# Fitting an antibody Fv to a Pyrenophora barrel protein

The target is the stress-response A/B barrel domain-containing protein from Pyrenophora.

Target sequence: MPKIMRLTLFKLPDQELVKSAIEMYNTLAQDAKKDGKQYIKLSQANAAHEDDRNQGYTLMARCIFESLDDMNYYDKEDEAHLKIKSQFKDKATAPPLVLYTDYHGP

Starting Fv, with heavy (HC) and light (LC) chains each numbered sequentially: VH: EVKLVESGGGLVQPGGSLSLSCAASGFTFTNHEDTWVRQPPGKALEWLALIRNGNDDDTTEYSASVKGRFTISRDNSQSILYLQMNALRAEDSATYYCTRSLSPDYAMTYWGQGTTLTVSS VL: DIQMTQSPASLSVSVGETVTITCRATKNVYDLLAWYQQKQGRSPQLLVYAASWLADGVPSRFSGSGSGTQFSLRINSLQSEDFGNYYCQHLRGSTYTFGGGTKLEIK

Predicted starting complex, target first:
Amino acid sequence: MPKIMRLTLFKLPDQELVKSAIEMYNTLAQDAKKDGKQYIKLSQANAAHEDDRNQGYTLMARCIFESLDDMNYYDKEDEAHLKIKSQFKDKATAPPLVLYTDYHGP
Amino acid sequence: EVKLVESGGGLVQPGGSLSLSCAASGFTFTNHEDTWVRQPPGKALEWLALIRNGNDDDTTEYSASVKGRFTISRDNSQSILYLQMNALRAEDSATYYCTRSLSPDYAMTYWGQGTTLTVSS
Amino acid sequence: DIQMTQSPASLSVSVGETVTITCRATKNVYDLLAWYQQKQGRSPQLLVYAASWLADGVPSRFSGSGSGTQFSLRINSLQSEDFGNYYCQHLRGSTYTFGGGTKLEIK
């Protein structure tokens, strides 16, 4: 089964929150556990460069999972991720855009 | 246009069995979390079971009220969700709904119209 | 398991009024909370997901708020088509418990 690459884009207009979110995603792969073990293969976030085509998105988070089941756990059960999600909820101006694809890299 | 349609409800005697089906059409995404929810006449909604994509096989979970008696399954190639109900009791009488989420991290976005089960002698 | 306590159980109000329905969870459910509307004789319809995002096609007079263990659904400028039953539901983990419901009656 191929790995899953997931991209989550946020409309967070407050740049201090963008910085805070980047810090949280940078530690997420270490903090998040499934059955007591790390399961996220990569978690990182970066501020979007300004571009008229951005459609208001300011932050891009990228995660890599071994499987769809791990991504489903991330969405429904992972307390480290749910904490991040709830913390920025009231500050985002729209629901995040979520895309995911097969990933064949390391 | 997305659509969920339940079928298979009816009148069954206590102790009997019945299988419900839910046909899904119009969906363009393939990572689904589907559930069955029931509502006895005049009462609240009760979640029963879920099925979602897993690594090898779909993952299932059940409420305590139906675990061991009900089995959720689906045929992903035909887009049909099933609920096999065994050892039926009078308290299982309800309208049964199938649901589908928009994605694994969202709520029950789509609902069928419901099919009614009556368990009575 | 996480239990949901929904209040009030019923409410009788006039068109144009503002109502608030509340939902309390016995454990932290973060923002994994949804609200549904069910009109008499109909299937439930999703109103709010992730505590505060409106589902497609839901009028802006509806709003959800809260996180953790306390949540609210607010309906501003109540319309005659808003009567019916309202349910909250948590979606944390692998069991998805509904609240007991709120019957909204329009005078």
């Amino acid at each position: 089964m191929p790995k899953i690459m997931r991209l989550t884009l946020f409309k967070l207009p407050d740049q201090e929150l963008v910085k805070s979110a980047i810090e949280m995603y940078n530690t997420l792969a270490q903090d998040a556990k499934k059955d007591g073990k790390q399961y996220i293969k990569l978690s990182q976030a970066n501020a979007a460069h300004e571009d008229d085509r951005n459609q208001g998105y300011t932050l891009m988070a990228r995660c890599i999972f071994e499987s769809l089941d791990d991504m489903n756990y991330y969405d429904k059960e992972d307390e480290a991720h749910l904490k991040i999600k709830s913390q920025f909820k009231d500050k985002a101006t729209a629901p995040p855009l979520v895309l995911y694809t097969d990933y064949h890299g390391p | 246009e997305v659509k969920l349609v339940e079928s298979g409800g009816g009148l069954v005697q206590p102790g009997g069995s019945l299988s419900l089906s839910c046909a899904a059409s119009g969906f363009t995404f393939t990572n689904h979390e589907d559930t069955w929810v029931r509502q006895p006449p005049g009462k609240a909604l009760e979640w029963l079971a879920l099925i979602r994509n897993g690594n090898d096989d779909d993952t299932t979970e059940y409420s305590a009220s139906v675990k061991g008696r009900f089995t959720i399954s689906r045929d992903n190639s035909q887009s049909i969700l099933y609920l096999q109900m065994n050892a039926l009791r009078a308290e299982d009488s309800a309208t049964y709904y199938c649901t589908r989420s928009l994605s694994p991290d969202y709520a029950m976005t789509y609902w069928g119209q419901g099919t009614t089960l009556t368990v009575s002698s | 398991d996480i239990q949901m306590t929904q209040s009030p159980a019923s409410l009788s109000v006039s068109v144009g009024e503002t109502v608030t329905i509340t939902c309390r969870a016995t454990k932290n459910v973060y923002d994994l909370l949804a609200w549904y509307q069910q009109k008499q004789g109909r299937s439930p319809q999703l109103l709010v997901y992730a505590a505060s995002w409106l589902a497609d096609g839901v009028p802006s007079r509806f709003s959800g708020s809260g996180s953790g263990t306390q949540f609210s659904l607010r309906i501003n400028s109540l319309q005659s088509e808003d009567f019916g039953n309202y349910y909250c539901q948590h979606l944390r983990g692998s069991t998805y418990t509904f609240g007991g419901g709120t019957k909204l009656e329009i005078k």

All structures and changes in binding described here are computed predictions, not measurements.

## Step 1

With glycine in place of HC Arg52 and aspartate in place of HC Pro104, the design ranks lower than the start, which remains the running best. Glycine gives up arginine's contact with target Asn72. Aspartate loses a backbone hydrogen bond to target Lys76 and sits near target Asp75, which probably repels it.

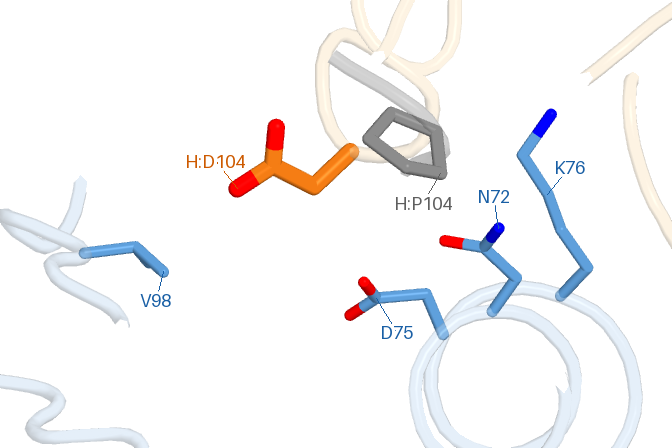
Aspartate (orange) in place of HC Pro104 (gray), with target Asn72, Asp75 and Lys76 (blue). Each close-up shows one of several predicted models, with close polar atoms joined by dashes; a bond that most other predictions lack is treated as absent in the text.

## Step 2

Phenylalanine in place of LC Tyr30, with lysine in place of LC Ser52, ranks higher and becomes the running best. Both rings lie against target Glu79, Leu82 and Lys83. Where serine only grazed target Lys89, lysine reaches from CDR-L2 to hydrogen-bond with the backbone of target Lys89, Asp90 and Ala92. An ammonium group suits exposed carbonyls at a helix end, a plausible source of the gain, though neither mutation is tested alone.

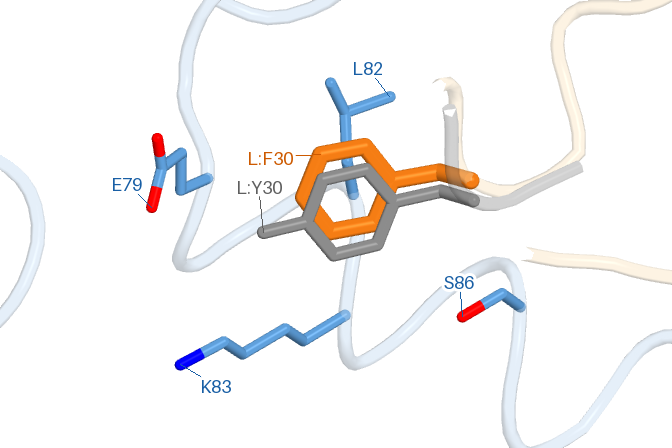
Phenylalanine in place of LC Tyr30, with target Glu79, Leu82 and Lys83.

## Step 3

Arginine in place of HC Asn55, glutamine in place of HC Asp105 and tyrosine in place of LC Trp53 together rank far lower. Arginine forfeits hydrogen bonds to target Ser67 and Asp69, and neutral glutamine cannot keep the salt bridge to target Lys85. Tyrosine meets target Lys89 and Pro95 but leaves most of the loop that tryptophan covered.

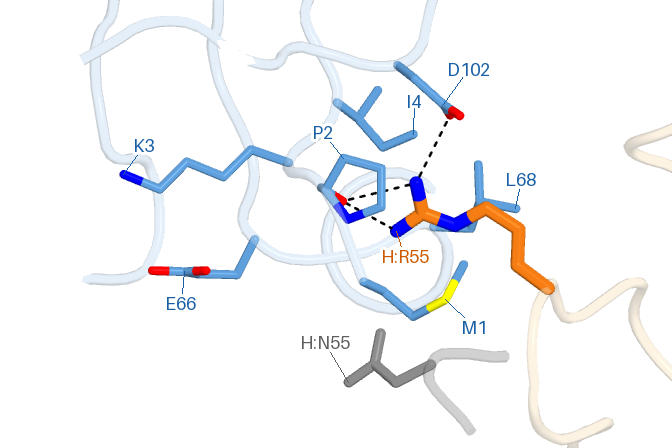
Arginine in place of HC Asn55, with the old binder laid onto the new pose near target Met1, Glu66 and Leu68.

## Step 4

The design ranks lower with tryptophan in place of HC Asn31 and histidine in place of LC Phe30. Tryptophan trades a hydrogen bond to target Tyr100 for one to target Asn72. Histidine bonds to target Glu79 but loses contact with target Lys83, so a larger, less polar ring may suit this helix better.

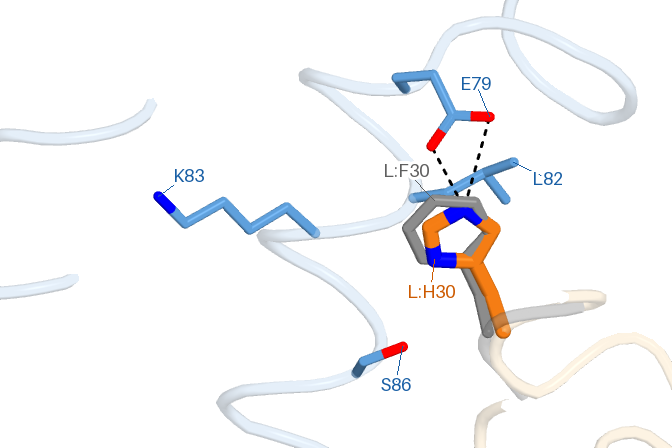
Histidine in place of LC Phe30, with target Glu79, Leu82 and Lys83.

## Step 5

Serine in place of HC Asn53, paired with lysine in place of LC Tyr96, ranks lower. Serine loses both the contact with target Leu68 and a backbone hydrogen bond to target Asn72. Lysine drops tyrosine's hydrogen bond to target Lys76 and finds no lasting partner.

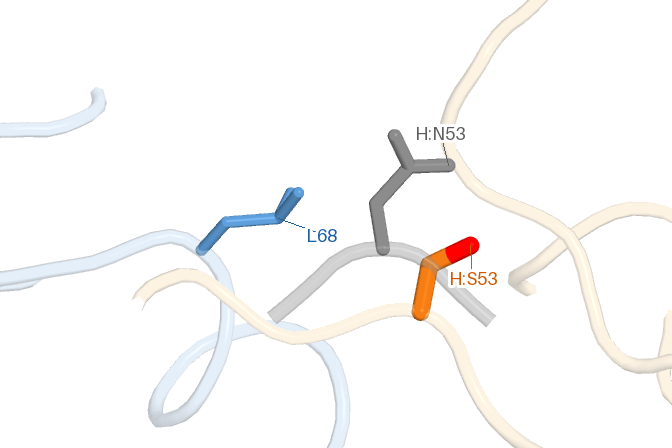
Serine in place of HC Asn53, with target Leu68.

## Step 6

A variant with tyrosine in place of HC Asn31, aspartate in place of LC Ala51 and isoleucine in place of LC Trp53 ranks far lower. Aspartate gains a salt bridge to target Lys89, but tyrosine loses the bond to target Tyr100. Isoleucine merely brushes target Pro95, where the broad indole spanned Ala92 through Pro95.

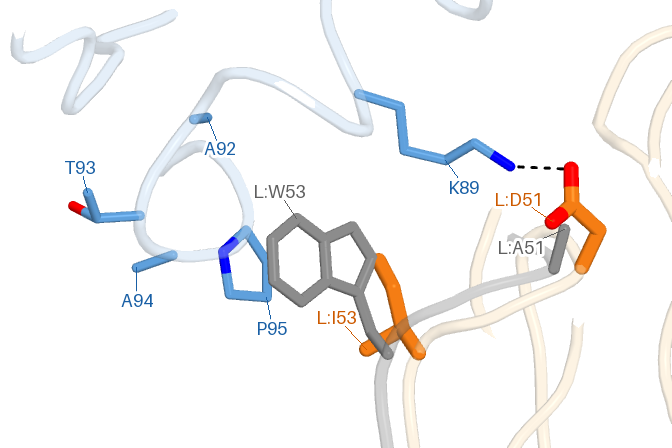
Isoleucine in place of LC Trp53 and aspartate in place of LC Ala51, with target Lys89 and Ala92 through Pro95.

## Step 7

Asparagine in place of both LC Asp31 and LC Lys52 ranks far lower. The first mutation removes a salt bridge to target Lys85. The second loses the hydrogen bonds to the target backbone at Lys89, Asp90 and Ala92, presumably because asparagine lacks lysine's reach.

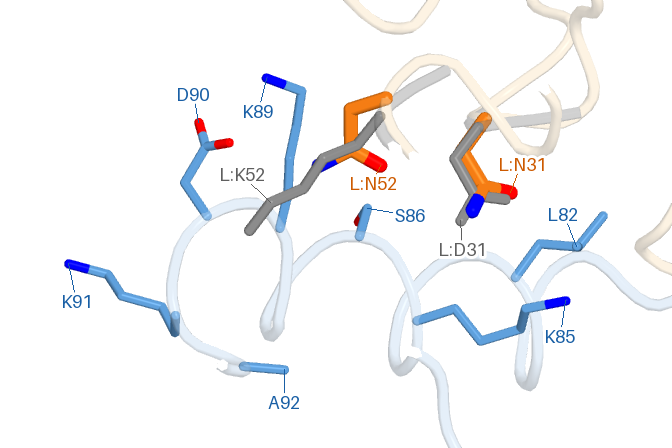
Asparagines in place of LC Asp31 and LC Lys52, with target Lys85, Lys89, Asp90 and Ala92.

## Step 8

On its own, glycine in place of HC Pro104 ranks lower. Proline's close fit against target Asp75 and Lys76 disappears, along with its backbone bond to the latter. HC Tyr106 picks up contacts with target Asp75 and Lys85, apparently too little to compensate.

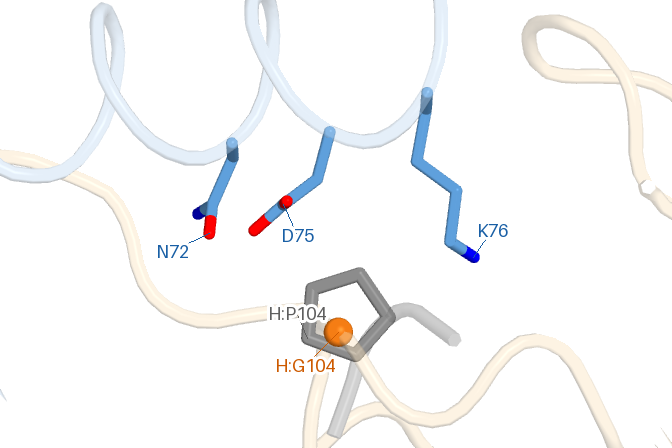
Glycine in place of HC Pro104, with target Asn72, Asp75 and Lys76.

## Step 9

Tyrosine in place of HC Asn31 and valine in place of LC Tyr96 leave the rank about level, and neither is kept. The new tyrosine bonds to target Asn72 instead of Tyr100, while valine loses the bond to target Lys76. The lost bonds may be dispensable, or the effects may cancel.

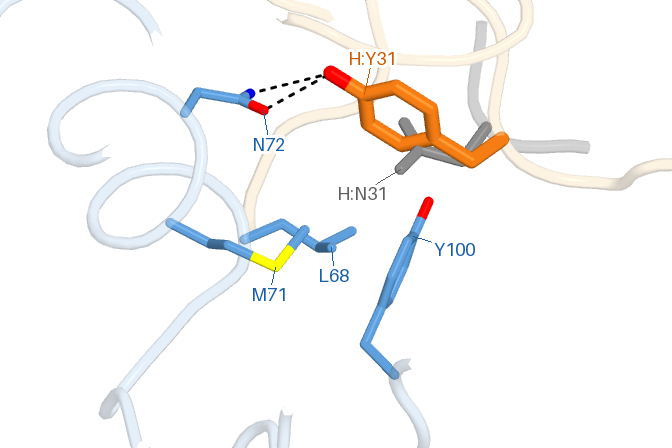
Tyrosine in place of HC Asn31, with target Leu68, Asn72 and Tyr100.

## Step 10

With aspartate in place of HC Asn55, glycine in place of HC Pro104 and glutamate in place of HC Tyr106, the design ranks higher, and all three mutations enter the running best. Glutamate forms a salt bridge to target Lys85, where tyrosine had no stable contact. Aspartate keeps hydrogen bonds to target Ser67 and Asp69 despite the latter's like charge. Since glycine alone ranks lower, the new bridge may outweigh the loss of proline's contacts, but its effect is not isolated.

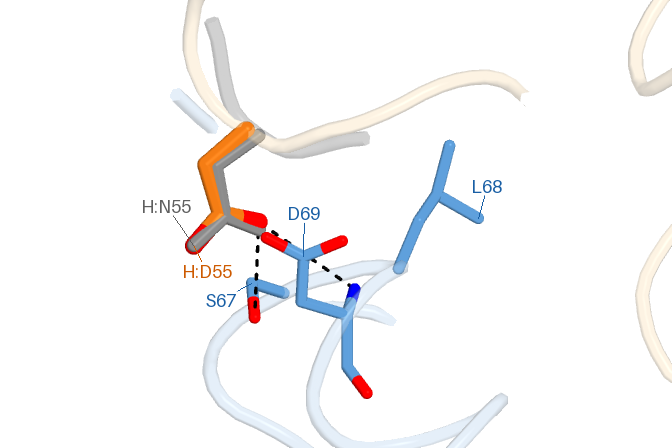
Aspartate in place of HC Asn55, with target Ser67, Leu68 and Asp69.

## Step 11

Asparagine in place of HC Ser103, with tyrosine in place of LC Trp53, ranks far lower. Asparagine, like serine, only skims target Asn72. Tyrosine again uncovers target Ala92 through Ala94, and LC Asp31 loses its bridge to target Lys85. Tryptophan's removal is shared with the large drops in steps 3 and 6, suggesting that this loop needs a wide aromatic face.

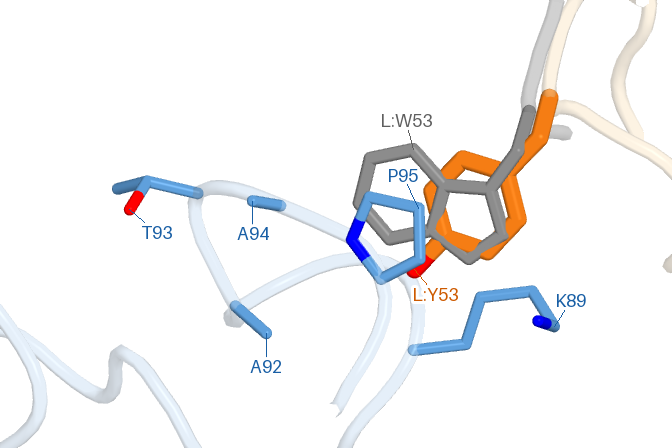
Tyrosine in place of LC Trp53, with target Lys89 and Ala92 through Pro95.

## Step 12

Serine in place of LC Leu91 ranks lower. Neither side chain does more than graze target Lys76, and contacts elsewhere are both gained and lost, so they offer no clear explanation.

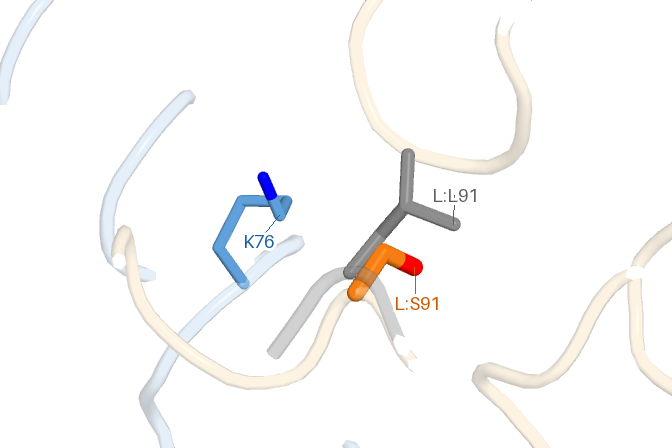
Serine in place of LC Leu91, with target Lys76.

## Step 13

Putting alanine in place of HC Gly54 and serine in place of HC Gly104 gives a design that ranks lower. Both positions have little target contact before or after. HC Glu33 gains a bridge to target Lys76 while HC Arg52 leaves target Asn72, so the added side chains may shift the loops unfavorably.

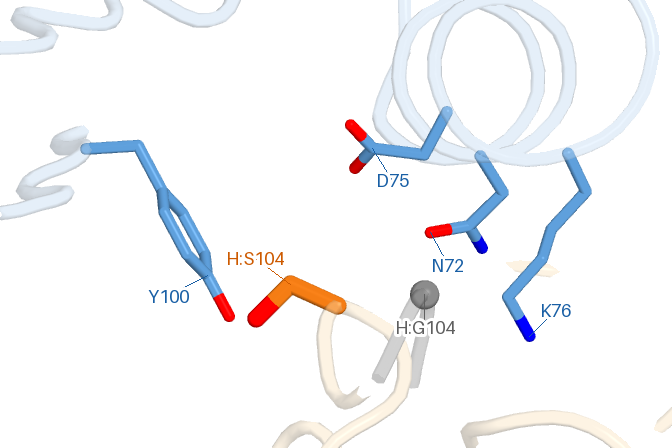
Serine in place of HC Gly104, with target Asn72, Asp75 and Lys76.

## Step 14

Serine in place of HC Gly54 and asparagine in place of LC Asp31 together rank lower. Serine gains a hydrogen bond to target Asp69, but neighboring HC Asp55 loses its own bonds to that residue. As in step 7, the neutral amide gives up the salt bridge to target Lys85.

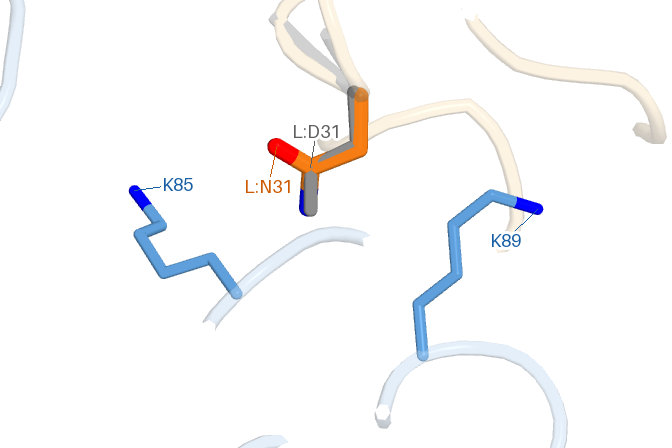
Asparagine in place of LC Asp31, with target Lys85 and Lys89.

## Step 15

Lysine in place of LC Arg92 ranks higher and is kept. It preserves the salt bridge from CDR-L3 to target Glu79 and also nestles against that residue and target Leu82, while LC Tyr96 settles onto target Lys76. The slimmer side chain probably fits this helix more closely.

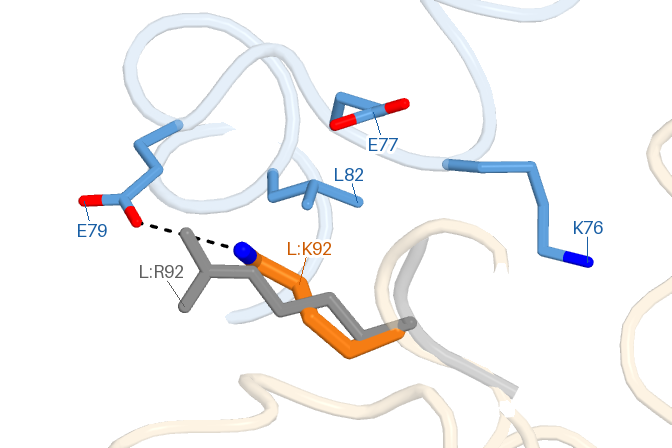
Lysine in place of LC Arg92, with target Lys76, Glu79 and Leu82.

## What the predictions favor

The best design combines steps 2, 10 and 15, and ranks far higher than the start, with a confidently predicted interface.

Final sequence: VH: EVKLVESGGGLVQPGGSLSLSCAASGFTFTNHEDTWVRQPPGKALEWLALIRNGDDDDTTEYSASVKGRFTISRDNSQSILYLQMNALRAEDSATYYCTRSLSGDEAMTYWGQGTTLTVSS VL: DIQMTQSPASLSVSVGETVTITCRATKNVFDLLAWYQQKQGRSPQLLVYAAKWLADGVPSRFSGSGSGTQFSLRINSLQSEDFGNYYCQHLKGSTYTFGGGTKLEIK

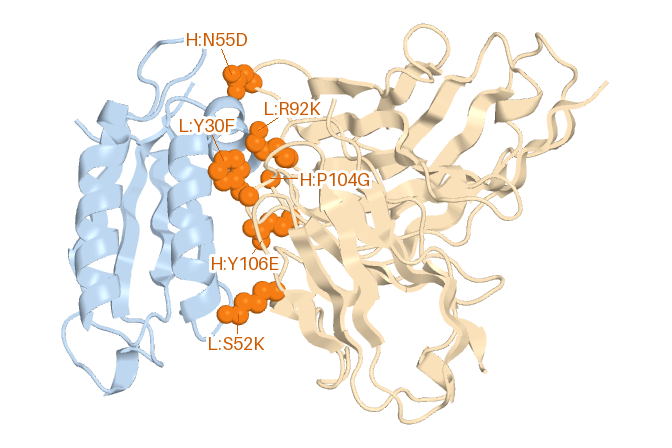
The final complex, with the target pale blue, the binder pale orange and side chains that differ from the start as orange spheres.

The predictions favor aromatic surfaces flanked by well-placed charges. LC Trp53 covers the target loop from Ala92 to Pro95, and LC Phe30 rests on the helix around target Leu82. Lysine suits LC position 52, where it reaches the target backbone, and LC position 92, opposite target Glu79. Acids at LC position 31 and HC position 106 pair with target Lys85, while a short polar residue at HC position 55 engages target Ser67 and Asp69.

The predictions argue against shrinking LC Trp53, neutralizing LC Asp31 or LC Lys52, placing an acid at HC position 104, or enlarging HC Gly54, although this evidence comes from combined mutations. LC Leu91 also appears worth keeping despite its faint contact. A new hydrogen bond or salt bridge is no assurance of better predicted binding when established contacts are lost.